A minibinder for bacterial adenylate kinase

The surface of bacterial adenylate kinase that this binder covers consists of an exposed β-strand edge and the helices that flank it. The binder is a 76-residue miniprotein with a strand and helices of its own. Every structure and outcome described here is computed, and none comes from a measurement.

Target sequence: MIILIAGDTHTGKTILAQKLLEKYKYPYLSIDHLKMGLIRSGQCKLSADSNDMELTNYLWPIVREIIKTCIENSQNMIIEGCYIPFDWEKDFTNEYMKQIQYICLIFSQEYIKHNFQNILKYENIIEKIQS

Starting binder: GIFFVFLDVGGNEEVMDAFVEVKELYVEVMEKVGEEKAERVERKLFAVQKRALRAKSAEEKIRLYRNFKKELEDFL

Predicted structure:
């Protein structure tokens, strides 16, 4: 079982990940730690200040294959970060999707007012998975 | 995908705690119920998350999650 926690910086995703880790005793992976590890080891040529789209395009394929490997090996994990694309579910078959719990942390009523189409997009995706 | 949720805690850990209690019970209920009941429970989850996102206070978000927890207990 994978618990995938998305959200922008400072939305409370790390606190939620910590509460879930204490409850389930699952291993924890921070995508920020993966990012800094790859950059500082010289494996990634991007910088910590690269734009979020470039960082997501680099990091997400690595994270998605970690998720698949954990599921294939019957391993549990909590994964949190802000480099999870909104269309992440396209990269998984239904068999993988049954092993993933997704929580997207959002912030402020003002964000909801201006970004409600992104929230509705996820509702439509959920309906498709159910069918 | 068993569990797709949007969560606005508004910087309030008590909202987050109420949500975590719902998540735990939801997973237990979904393991025990048949397919027809599972669809009803999933629809209730979507309705609750939409109401909680629209709620303007932490107290209302907590009340929504606590009420849904009680509904989930009726499926056990």
């Amino acid at each position: 079982m994978i618990i995938l926690i998305a959200g922008d910086t400072h939305t409370g995703k790390t606190i939620l990940a910590q509460k879930l880790l204490e409850k389930y005793k699952y291993p924890y992976l921070s995508i920020d730690h993966l990012k800094m590890g790859l950059i500082r080891s010289g494996q990634c040529k991007l910088s910590a200040d690269s734009n979020d789209m470039e960082l997501t395009n680099y990091l997400w394929p690595i994270v998605r294959e970690i998720i698949k490997t954990c599921i294939e090996n019957s391993q549990n994990m909590i994964i949190e970060g802000c480099y999870i694309p909104f269309d992440w579910e396209k990269d998984f078959t239904n068999e993988y999707m049954k092993q993933i719990q997704y929580i997207c942390l959002i912030f402020s009523q003002e964000y909801i007012k201006h970004n409600f189409q992104n929230i509705l997009k996820y509702e439509n995706i959920i309906e498709k998975i159910q069918s | 995908g068993i569990f797709f949720v949007f969560l606005d805690v508004g910087g309030n850990e008590e909202v987050m705690d109420a949500f975590v209690e719902v998540k735990e019970l939801y997973v237990e209920v979904m393991e025990k119920v048949g397919e027809e009941k599972a669809e009803r429970v999933e629809r209730k989850l979507f309705a609750v998350q939409k109401r909680a996102l629209r709620a303007k206070s932490a107290e209302e978000k907590i009340r929504l999650y606590r009420n849904f927890k009680k509904e989930l207990e009726d499926f056990l």

At the start, binder Phe3, Val5 and Leu7 form backbone hydrogen bonds with target Tyr102, Cys104 and Ile106, while the binder's first helix lies against target Ile15, Lys19 and Lys23. Each candidate makes substitutions in the best binder so far, called the baseline.

The first candidate combines Gly1Gln, Met16Leu and Lys50Ser and is predicted to weaken binding. Binder Met16 rests against target Gly12, Ile15, Leu16 and Lys19, and the shorter leucine no longer reaches Gly12. Serine also gives up the salt bridge from binder Lys50 to target Glu123, so either loss could matter.

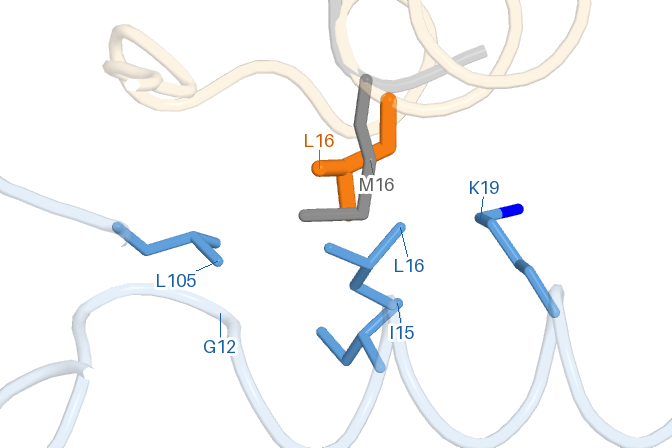
Met16Leu beside target Gly12, Ile15, Leu16 and Lys19, with the old side chain gray, the new one orange and target residues blue. Dashes in these pictures mark polar contacts in a single prediction; the text follows the consensus of the predictions, so the two can differ.

Val5Ile, Phe46Leu and Leu53Ile together come out behind in the prediction. Binder position 5 keeps its backbone bonds and position 46 gains packing against target Ile126, but position 53 loosens against target Ile106. That loss may outweigh the gain.

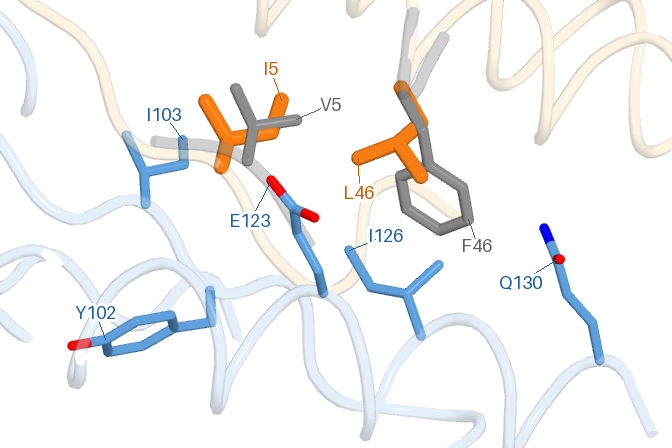
Val5Ile and Phe46Leu with target Tyr102, Ile103 and Ile126.

A candidate with Gly1Ser, Asp8Lys and Ala55Trp is predicted to be severely damaging. No reliable binding arrangement emerges. The charge reversal beside target Ile106 and the bulky ring near target Gln109 are both possible causes.

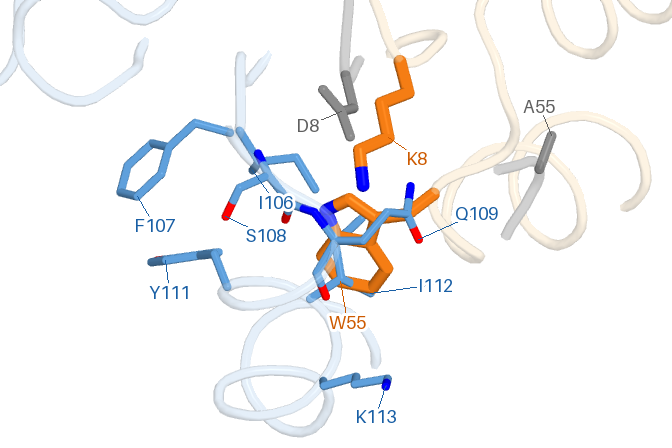
Asp8Lys and Ala55Trp, overlaid on the baseline pose near target Ile106 and Gln109.

Phe6Lys alone is predicted to destabilize the complex. The phenylalanine lies against target Cys104, whereas the lysine contacts target Ile106. A charged group probably suits this nonpolar patch less well than a ring.

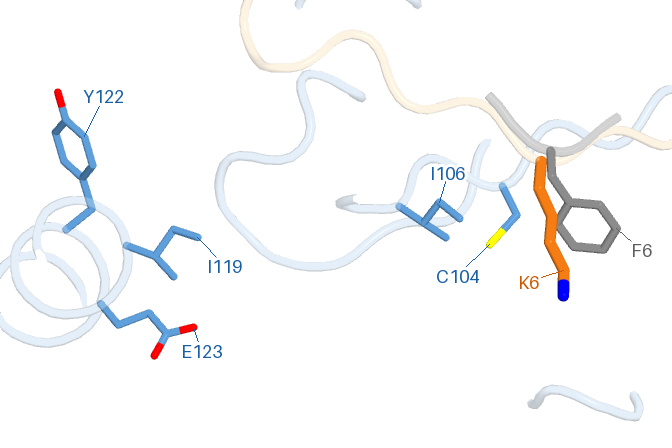
Phe6Lys beside target Cys104 and Ile106.

Phe6Trp with Asp17Thr and Leu53Ile is far inferior by the score. This set enlarges the ring beside target Cys104, removes a salt-bridge partner of target Lys19 and reshapes the side chain against target Ile106. The binder cannot be placed with confidence, so the cause stays open.

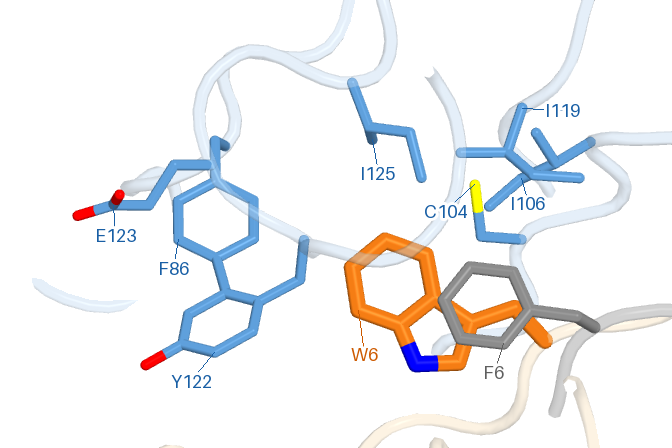
Phe6Trp with target Cys104, Ile106 and Tyr122.

Phe4Ile with Glu24Asp and Arg43Gln is predicted to strengthen binding. Isoleucine keeps contact with target Trp88 and Tyr102 but exchanges Met97, Ile125 and Ile129 for Tyr122. Aspartate preserves the salt bridge to target Lys23 and adds a hydrogen bond to target Tyr24. Glutamine hydrogen-bonds to target Gln130, where arginine had no steady partner. The new polar contacts may explain the gain, though no substitution is isolated. All three enter the baseline.

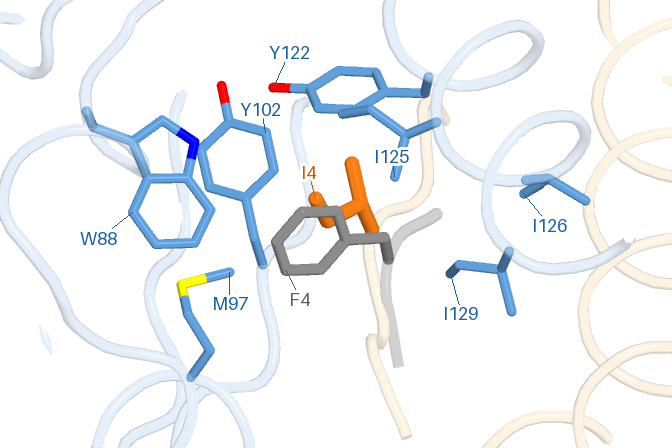
Phe4Ile among target Trp88, Tyr102 and Tyr122.

Asn12Met alone is predicted to stabilize the complex greatly. Asparagine made no lasting contact, while methionine lays its flexible, nonpolar side chain against target Phe107. The whole binder also shifts. Its Gly1 now forms backbone bonds with target Ile100 and Tyr102, its Val5 and Leu7 pair farther along the target strand, and its Ile2 replaces Ile4 against target Trp88. The benefit probably reflects both the new packing and this rearrangement. Met12 joins the baseline.

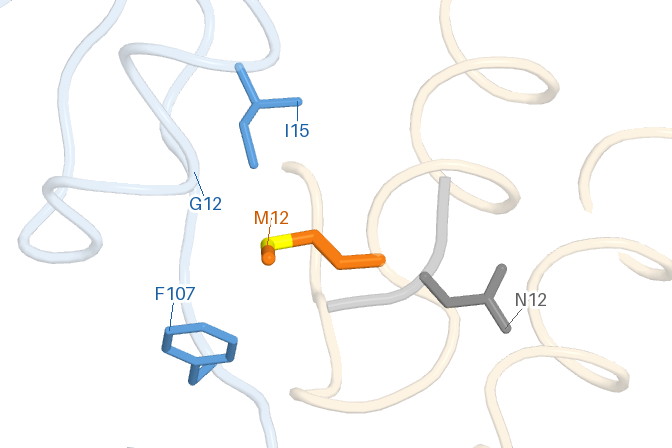
Asn12Met with target Gly12, Ile15 and Phe107.

The combination of Met12Phe, Asp24Leu and Phe46Val is inferior to this new baseline by the score. Phenylalanine meets target Ile15 instead of Phe107. Leucine stays beside target Lys23 and Tyr24 but can form neither the salt bridge nor the hydrogen bond. Valine still touches target Ile129, which makes the other two substitutions likelier causes.

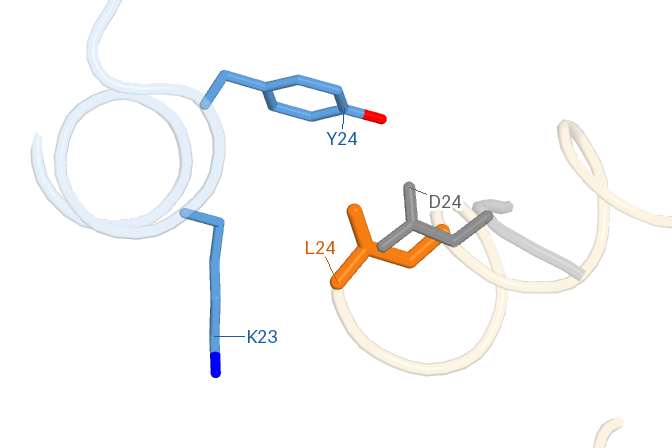
Asp24Leu beside target Lys23 and Tyr24.

With Val27Lys alone, the prediction puts the candidate far behind. Valine only grazes target Gln101, and the lysine variant has no dependable pose. The contacts do not explain so large an effect.

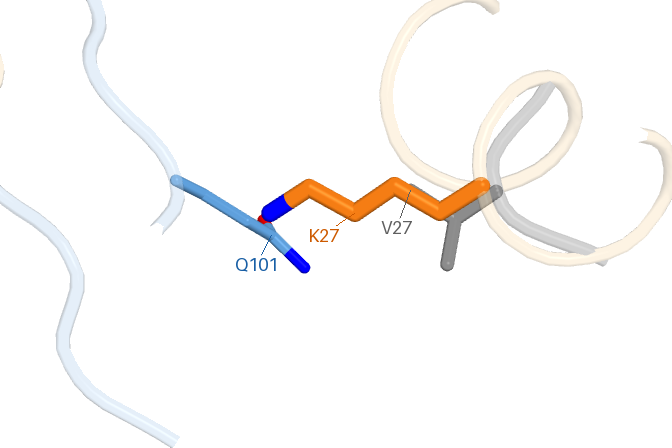
Val27Lys, overlaid on the baseline pose near target Gln101.

Phe6Lys, Met16Leu and Gln49Ile are predicted to weaken binding sharply. In the shifted pose, binder Phe6 nestles among target Ile106, Ser108, Ile126 and Ile129, and lysine trades all of these for Ile112. Leucine again misses target Gly12, and binder position 49 loses target Ile129. Eroded hydrophobic packing is a plausible explanation.

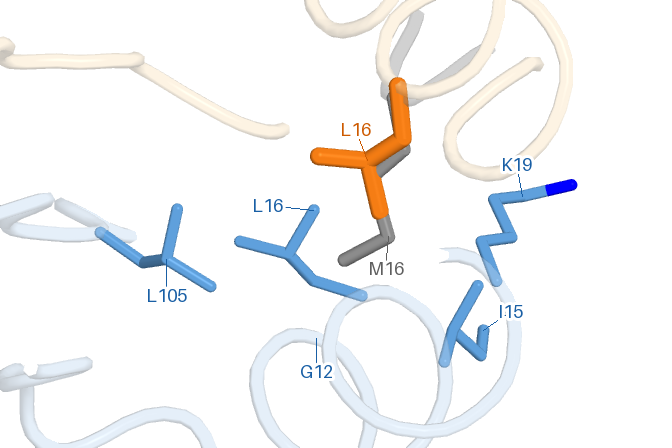
Met16Leu with target Gly12, Ile15, Leu16 and Lys19.

Met12Asn, Met16Leu and Leu25Lys are predicted to be highly damaging together. Contact with target Phe107 disappears, binder position 16 loses target Gly12 and Leu16, and position 25 remains off the interface. The pose shifts, undoing the contacts of binder Gly1 and Ile2 that arrived with methionine. This supports the inference that Met12 holds that arrangement in place.

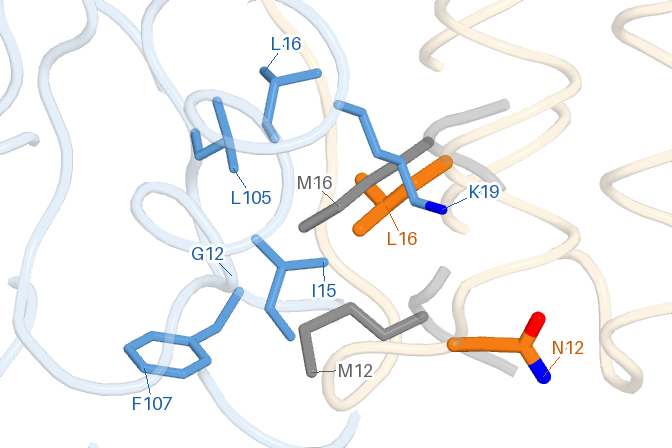
Met16Leu and Met12Asn near target Gly12, Ile15 and Phe107.

A candidate carrying Val5Leu, Val20Thr and Lys50Leu comes out far behind in the prediction. Binder position 5 retains its contacts, but the more polar threonine loses target Leu20. Leucine at position 50 touches target Ile126 and cannot replace the hydrogen bond from lysine to the backbone of target Ile129. Binder Leu7 also loses its backbone pairing with target Ser108, suggesting that the disturbance spreads.

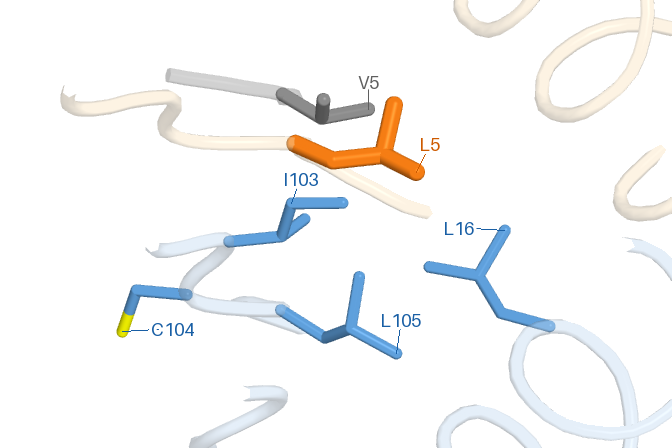
Val5Leu with target Leu16, Ile103 and Leu105.

Leu7Asn, Phe19Tyr and Leu53Trp are predicted to destabilize the complex severely, leaving its geometry uncertain. In the baseline, binder Leu7 covers target Leu105 and Phe107, Phe19 meets target Ile103, and Leu53 meets target Ser108 and Tyr111. Added polarity at the first two sites or bulk at the third could be responsible.

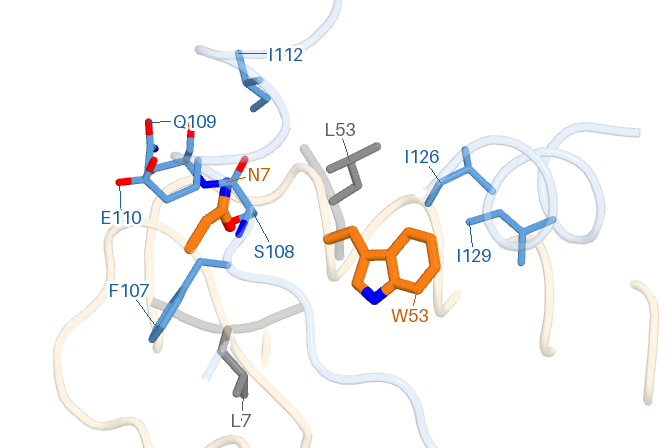
Leu7Asn and Leu53Trp, overlaid on the baseline pose near target Phe107, Ser108 and Ile112.

By the score, Val5Arg with Val27Asn and Leu53Ala is greatly inferior. There is no trustworthy pose to inspect. Arginine would bring a charge to where valine meets target Leu105, and alanine would remove most of the side chain that reaches target Tyr111.

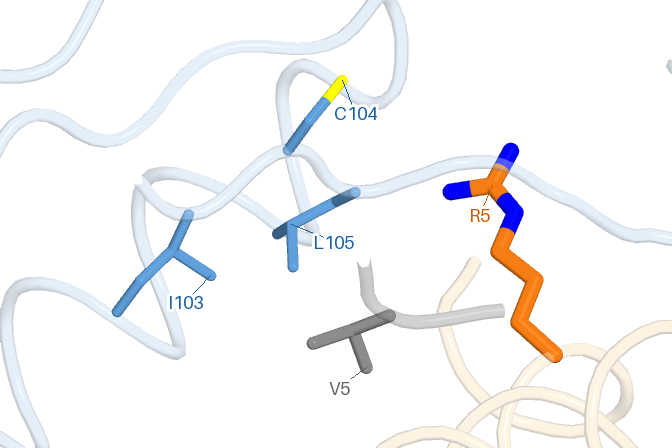
Val5Arg, overlaid on the baseline pose beside target Ile103, Cys104 and Leu105.

Leu7Ser, Phe19Gln and Phe46Met are predicted to weaken binding greatly, and the binder's placement is again unresolved. Polar groups replace the hydrophobic cover over target Ile103, Leu105 and Phe107. This probably matters more than the milder change beside target Ile129, although the effects cannot be separated.

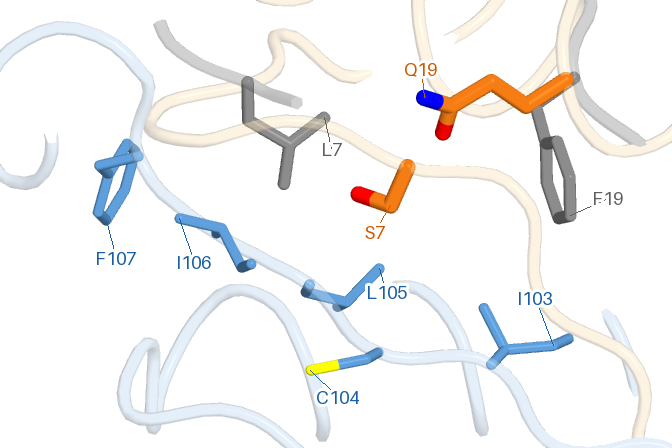
Leu7Ser and Phe19Gln, overlaid on the baseline pose near target Ile103, Leu105 and Phe107.

On its own, Glu13Lys is predicted to be very damaging. Glutamate lies against target Ile15 and forms a salt bridge with target Lys19. The variant yields no reliable complex, plausibly because repulsion between two lysines replaces that attraction.

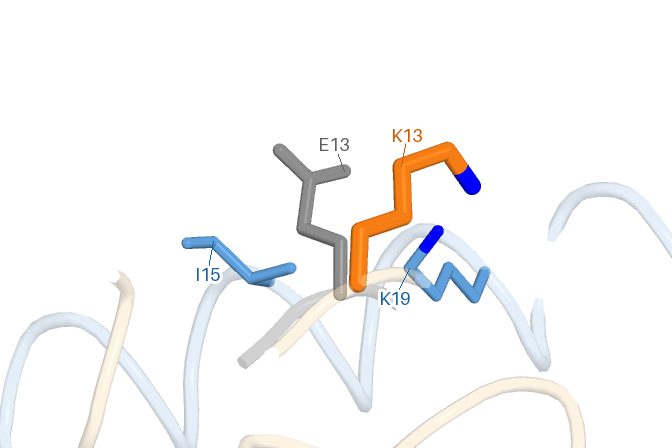
Glu13Lys, overlaid on the baseline pose beside target Ile15 and Lys19.

Glu13Phe with Gln49Glu and Lys50Met falls far behind in the prediction. Phenylalanine still touches target Ile15 and Lys19 but forms no salt bridge. Binder positions 49 and 50 both let go of target Ile129, so losses on two helices may contribute.

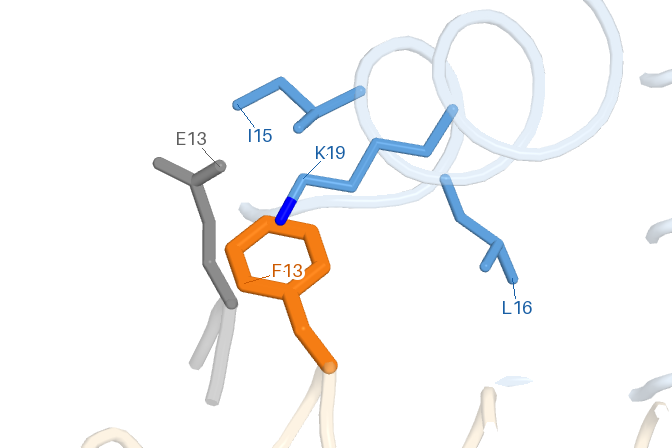
Glu13Phe with target Ile15, Leu16 and Lys19.

Asp8Gly is predicted to destabilize the complex. Aspartate hydrogen-bonds to target Ser108, whereas glycine merely brushes target Phe107. Binder Leu53 and Lys61 also lose Ser108, and binder Phe6 loses target Ile126, suggesting that the aspartate organizes the region around its loop.

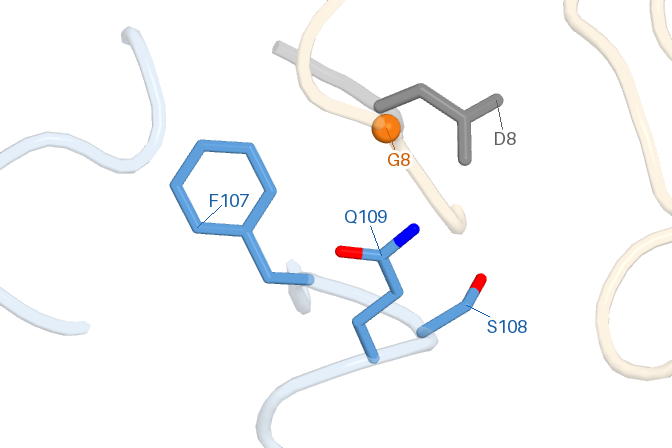
Asp8Gly beside target Phe107, Ser108 and Gln109.

The best design overall carries Phe4Ile, Asn12Met, Glu24Asp and Arg43Gln. It is far superior to the start by the score, and its interface is predicted with confidence.

Final binder: GIFIVFLDVGGMEEVMDAFVEVKDLYVEVMEKVGEEKAERVEQKLFAVQKRALRAKSAEEKIRLYRNFKKELEDFL

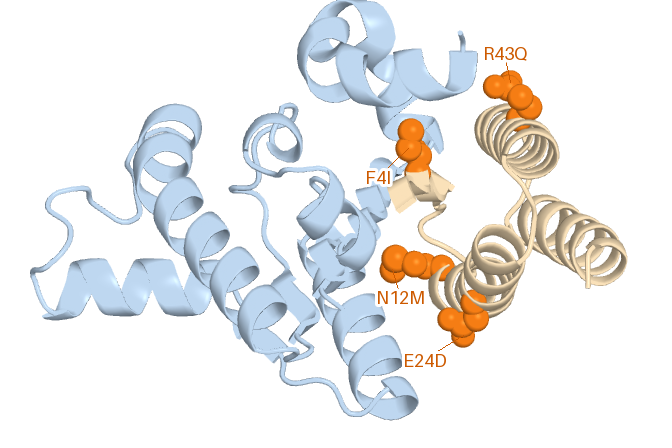
The final complex, with the target pale blue, the binder pale orange and the side chains from Phe4Ile, Asn12Met, Glu24Asp and Arg43Gln as orange spheres.

Against this target, the predictions favor a binder strand whose positions 1, 3, 5 and 7 pair with the target backbone from Ile100 to Ser108. Its side chains at positions 2 through 7 are hydrophobic, and the following Asp8 hydrogen-bonds to target Ser108. On the first helix, methionine at position 12 against target Phe107 has the clearest support, with nonpolar Met16, Phe19 and Val20 continuing the packing. Acidic residues at binder positions 13 and 17 meet target Lys19, and another at 24 meets target Lys23. On the second helix, binder Phe46, Gln49 and Lys50 gather around target Ile129, and Leu53 covers target Tyr111, though their evidence comes only from combined substitutions.

The predictions disfavor lysine at binder positions 6, 13 and 27 and glycine at 8. Less certainly, they also disfavor leucine at 16, polar replacements at 5, 7, 19 and 20, and nonpolar groups that preserve contact while giving up a salt bridge or hydrogen bond.